Student: How can a small helical binder grip a surface that mixes charged side chains and exposed loop backbone with a few greasy helical residues? The target is a bacterial BspA family leucine-rich repeat surface protein, possibly a single domain of it.

Target sequence: MFDGARSFNQPLNSWNVSQVTNMSHMFAEAKSFNQPLDSWDTSNVTNMAGMFMEAKSFNQSLDSWNLTIREWKICFGD

Starting minibinder, 72 residues: PSLLERVIDFARRVRDETTDASERTIATNFLRMLDRLLPEFEGMSKAERDRDVAALFRIFLKRIRLNREAQQ

Tutor: It has to cover nonpolar surface while giving partners to the polar groups it takes away from water. Every structure and binding outcome we discuss is computed, not measured. Each variant is compared with the template, the best design up to that point.

Student: Binder Leu66, in helix 3, rests against the target's Glu54 and Lys56. What does Leu66 to Arg do?

Tutor: Predicted binding is reduced. Arg forms a salt bridge with Glu54 and still touches Lys56, but binder Glu69 and Ala70 lose their contacts with that lysine. The new charge pair may not repay the disturbance.

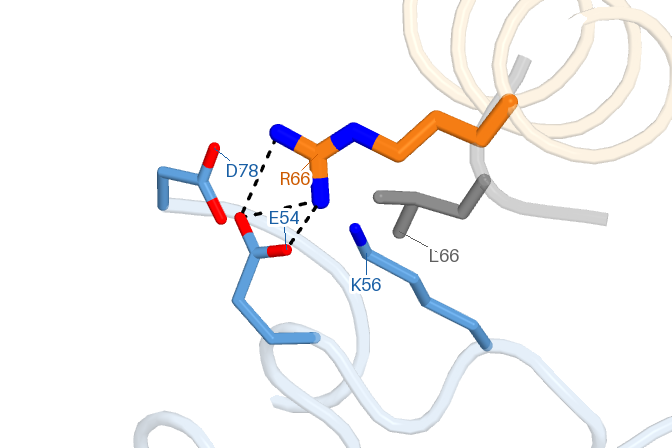
Leu66 to Arg, with the old side chain gray, the new one orange, and target Glu54, Lys56 and Asp78 blue. Only one of the repeated predictions is pictured each time, with dashes for its possible hydrogen bonds; the text goes by what most predictions agree on, which may be fewer bonds.

Student: And Leu66 to Ala, beside the same two target residues?

Tutor: The predicted effect is negative. Ala reaches only Lys56, and binder Asn29 and Ile59 each lose a contact too. A methyl group is probably too small to cover this patch.

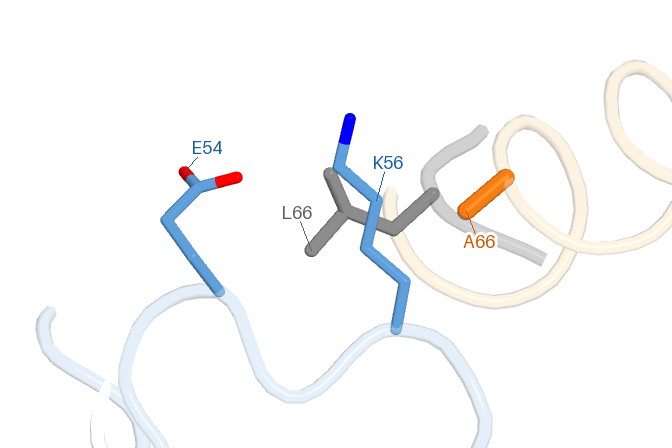
Leu66 to Ala beside target Glu54 and Lys56.

Student: In helix 2, binder Phe41 leans on target Ile69. What about Phe41 to Leu?

Tutor: Predicted binding is essentially unchanged, so Phe stays. Leu also meets Ile69, suggesting that this contact needs no aromatic ring.

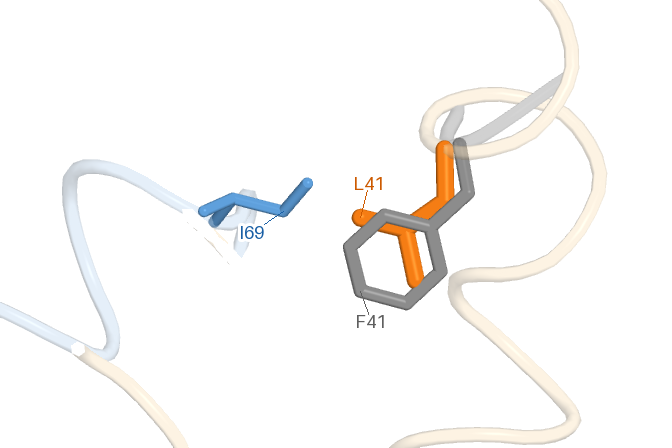
Phe41 to Leu beside target Ile69.

Student: Binder Asn67, in helix 3, only grazes target Lys56. How does Asn67 to Ser fare?

Tutor: Predicted binding is improved, and this variant becomes the template. Ser grazes Lys56 just as lightly, so the contacts do not explain the gain.

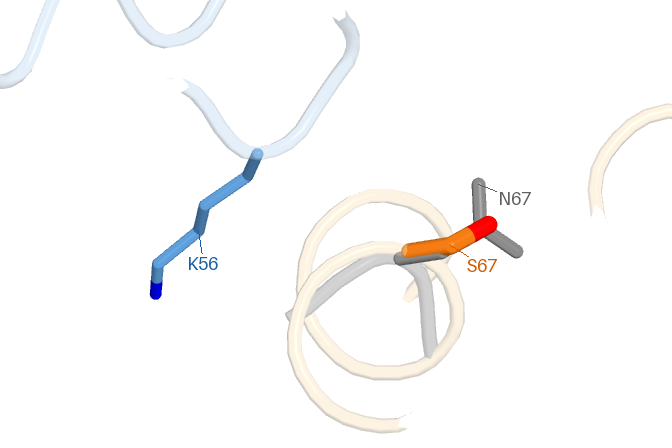
Asn67 to Ser near target Lys56.

Student: Binder Ser22, in helix 2, hydrogen-bonds to target Asn59. What follows from Ser22 to Asn?

Tutor: The predicted effect is about neutral, and Ser remains. Asn bonds to the same partner, so either polar side chain seems adequate.

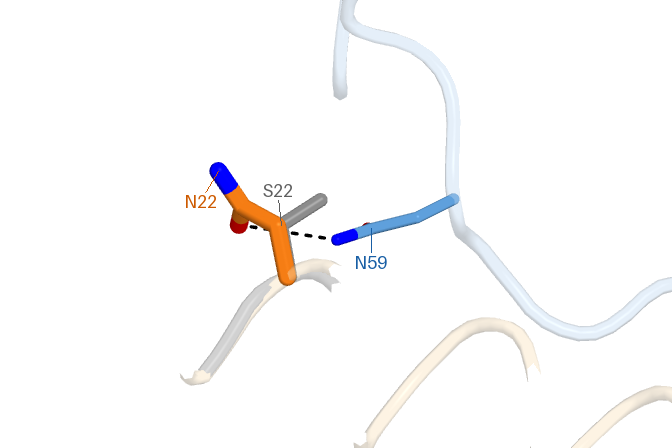
Ser22 to Asn beside target Asn59.

Student: Binder Arg63, in helix 3, hydrogen-bonds to the backbone of target Phe52, Ala55 and Phe58, and lies against Phe76. What about Arg63 to Tyr?

Tutor: Predicted binding is greatly reduced. The variant cannot be placed reliably on the target, so its contacts are unknown. Arginine can donate hydrogen bonds to several backbone carbonyls at once, which one tyrosine hydroxyl presumably cannot replace.

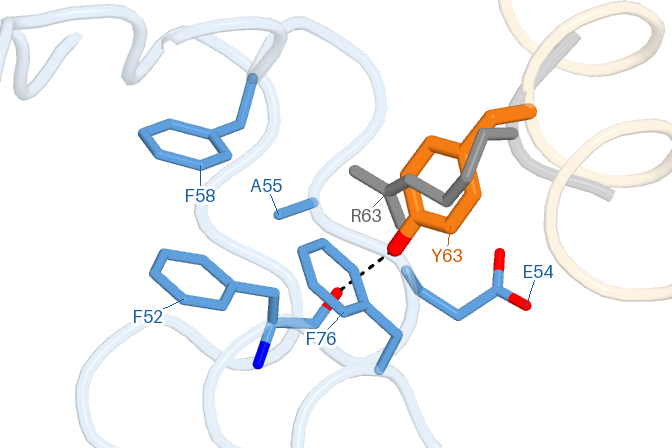
Arg63 to Tyr with target Phe52, Glu54, Ala55, Phe58 and Phe76.

Student: Further along, binder Glu69 forms a salt bridge with target Lys56. What does Glu69 to Tyr do?

Tutor: Its predicted effect is negative. Tyr lies against the lysine, but that packing is apparently worth less than an opposite charge.

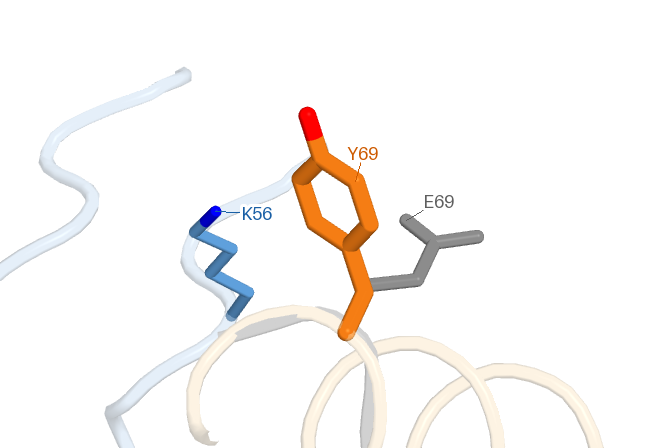
Glu69 to Tyr beside target Lys56.

Student: What about Leu66 to Gln, where the binder's leucine covers target Glu54 and Lys56?

Tutor: Predicted binding is reduced. Gln hydrogen-bonds to Glu54 and keeps touching Lys56. Together with Arg and Ala, this suggests that nonpolar bulk suits the spot, since even charged target residues have hydrocarbon stems to pack against.

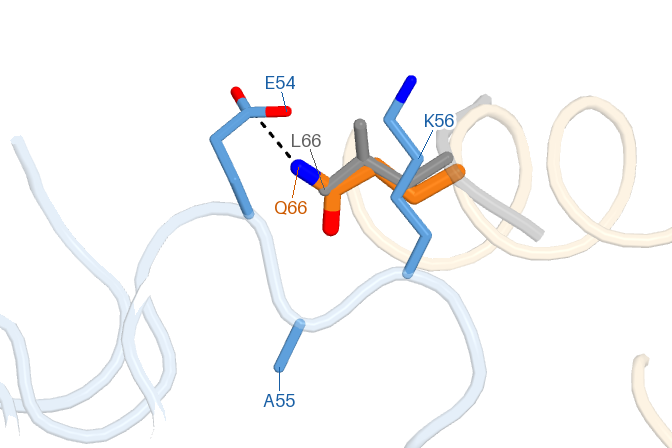
Leu66 to Gln with target Glu54, Ala55 and Lys56.

Student: And Arg63 to Asn, at the binder position that spans the target's loop backbone and Phe76?

Tutor: The predicted effect is strongly negative. Asn makes none of the backbone bonds and scarcely brushes Phe76. Although it can donate hydrogen bonds, it is probably too short to deliver them.

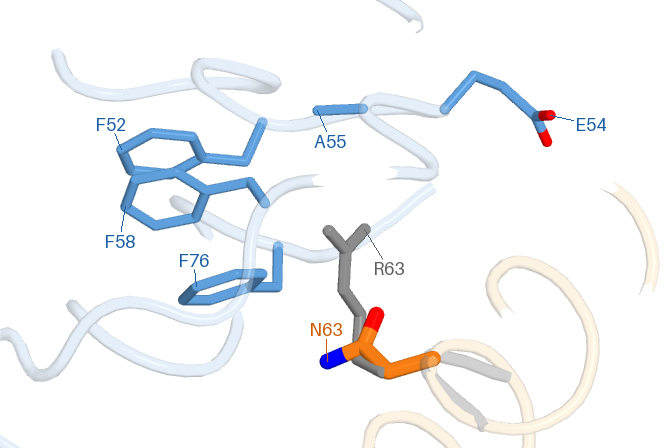
Arg63 to Asn with target Phe52, Glu54, Ala55, Phe58 and Phe76.

Student: Binder Lys62, in helix 3, makes salt bridges with target Glu54 and Asp78. How does Lys62 to Glu fare?

Tutor: This substitution reduces predicted binding. Both bridges vanish, and the new carboxylate sits near Glu54, where repulsion is likely.

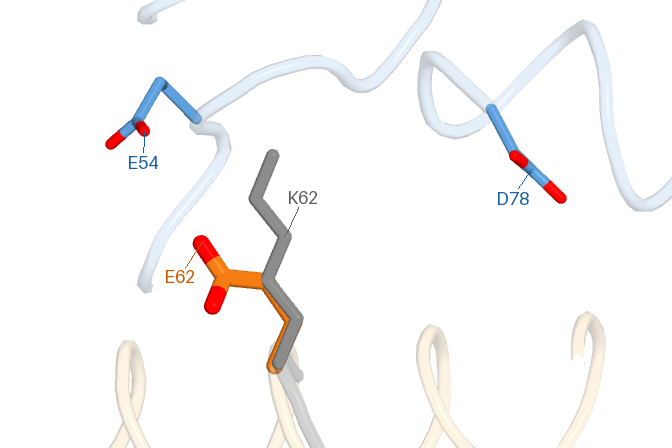
Lys62 to Glu with target Glu54 and Asp78.

Student: Binder Thr25, in helix 2, touches target Asn59. What happens with Thr25 to Leu?

Tutor: Predicted binding is reduced. Leu still touches Asn59, but binder Ser22 now bonds to it through backbone, and binder Asn29 loses its hold on target Asn59 and Ser61. The larger side chain may crowd this polar cluster.

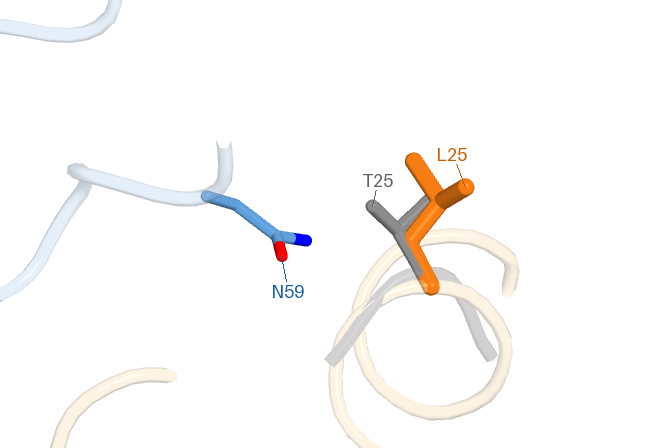
Thr25 to Leu beside target Asn59.

Student: Binder Ile59, in helix 3, sits against target Lys73 and Phe76. What about Ile59 to Val?

Tutor: The predicted effect is negative. Val keeps Phe76 but misses Lys73. Binder Leu56 gains contact with target Ile69 while binder Glu40 loses it, and binder Lys62 loses its bridge to target Asp78. Isoleucine's extra carbon seems to help seat the helix.

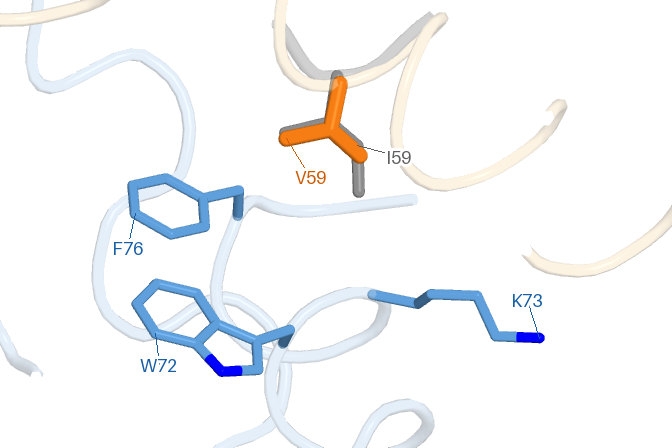
Ile59 to Val with target Trp72, Lys73 and Phe76.

Student: Binder Asn29, in helix 2, bonds to the backbone of target Asn59 and touches Ser61. What does Asn29 to Ile do?

Tutor: It leaves predicted binding roughly unchanged, so Asn is kept. Ile spreads across target Asn59, Gln60 and Ser61, and that wider packing may offset the lost hydrogen bond.

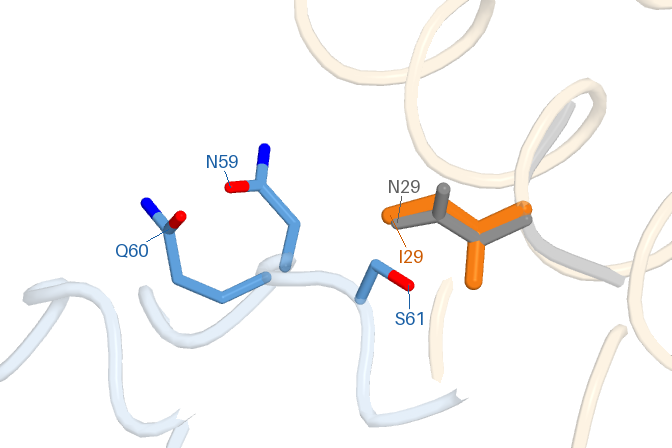
Asn29 to Ile with target Asn59, Gln60 and Ser61.

Student: On the same helix, binder Leu37 contacts target Ile69. How about Leu37 to Ala?

Tutor: The predicted effect is positive, and Ala37 joins Ser67 in the template. Ala still touches Ile69, binder Leu56 now reaches target Ile69 and Trp72, and binder Glu40 meets target Thr68, though binder Arg32 loses some packing against target Asp63. A smaller residue plausibly lets its neighbors settle closer.

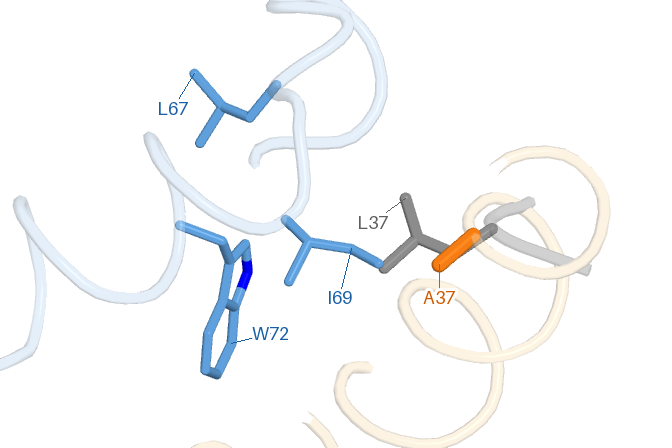
Leu37 to Ala with target Leu67, Ile69 and Trp72.

Student: On this template, binder Leu66 still covers target Glu54 and Lys56. What does Leu66 to Ala do here?

Tutor: Predicted binding is sharply reduced. Ala again misses Glu54. Binder Arg63 also loses its bond to the target's Phe52 backbone, and binder Ser22 and Ala70 lose contacts with target Asn59 and Lys56, respectively. Leucine may therefore help support the arginine's network.

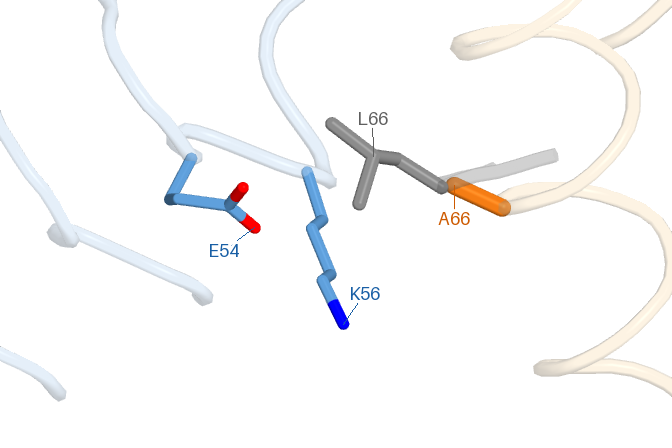
Leu66 to Ala with target Glu54 and Lys56.

Student: Binder Glu17, in helix 1, and Val53, in helix 3, make no lasting contact with the target. What about Glu17 to Arg together with Val53 to Ala?

Tutor: Predicted binding is improved, and both are carried forward. Neither new residue steadily touches the target. Binder Phe30 now meets target Trp72 and binder Lys62 bonds to the target's Phe76 backbone, while binder Arg36 stops packing against target Asp63. The helices may have shifted subtly, but neither substitution can be credited alone.

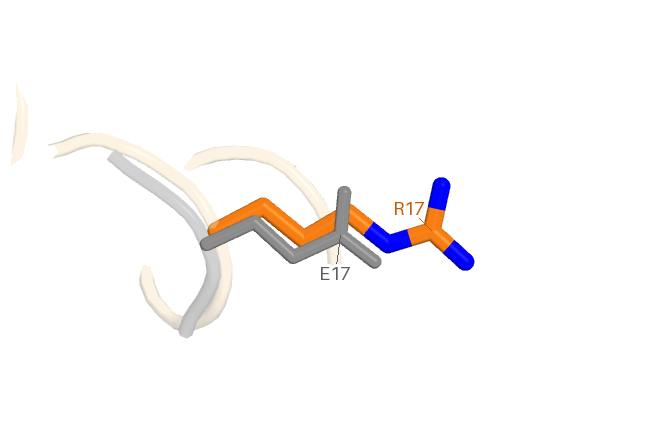
Glu17 to Arg, with no target residue close enough to be drawn.

Student: Which design comes out best overall?

Tutor: The one combining Glu17 to Arg, Leu37 to Ala, Val53 to Ala and Asn67 to Ser. Its predicted binding is greatly improved over the start, and its interface is modelled with confidence.

Final sequence: PSLLERVIDFARRVRDRTTDASERTIATNFLRMLDRALPEFEGMSKAERDRDAAALFRIFLKRIRLSREAQQ

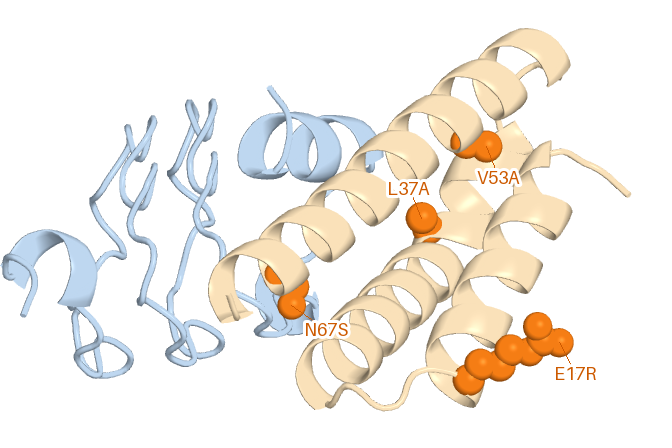
The final complex, with the target pale blue, the binder pale orange and side chains that differ from the start as orange spheres.

Student: So what does this target want from a binder?

Tutor: On binder helix 3, the predictions favor Arg63 reaching the target's loop backbone, with Ile59 and Leu66 supplying nonpolar bulk on either side. They also favor lysine over glutamate at binder position 62, and an acidic Glu69 facing target Lys56.

On helix 2, they favor a small residue at 37, with binder Phe30, Met33 and helix 3's Leu56 gathered around target Trp72. Binder position 41 accepts Phe or Leu against target Ile69. Near target Asn59, compact Thr is preferred to Leu at binder position 25, while 22 accepts Ser or Asn, and 29 Asn or Ile.

The predictions disfavor replacing Arg63, trimming Ile59 or Leu66, reversing the charge at 62, and trading Leu66 for a polar side chain, even one that gains a salt bridge or hydrogen bond.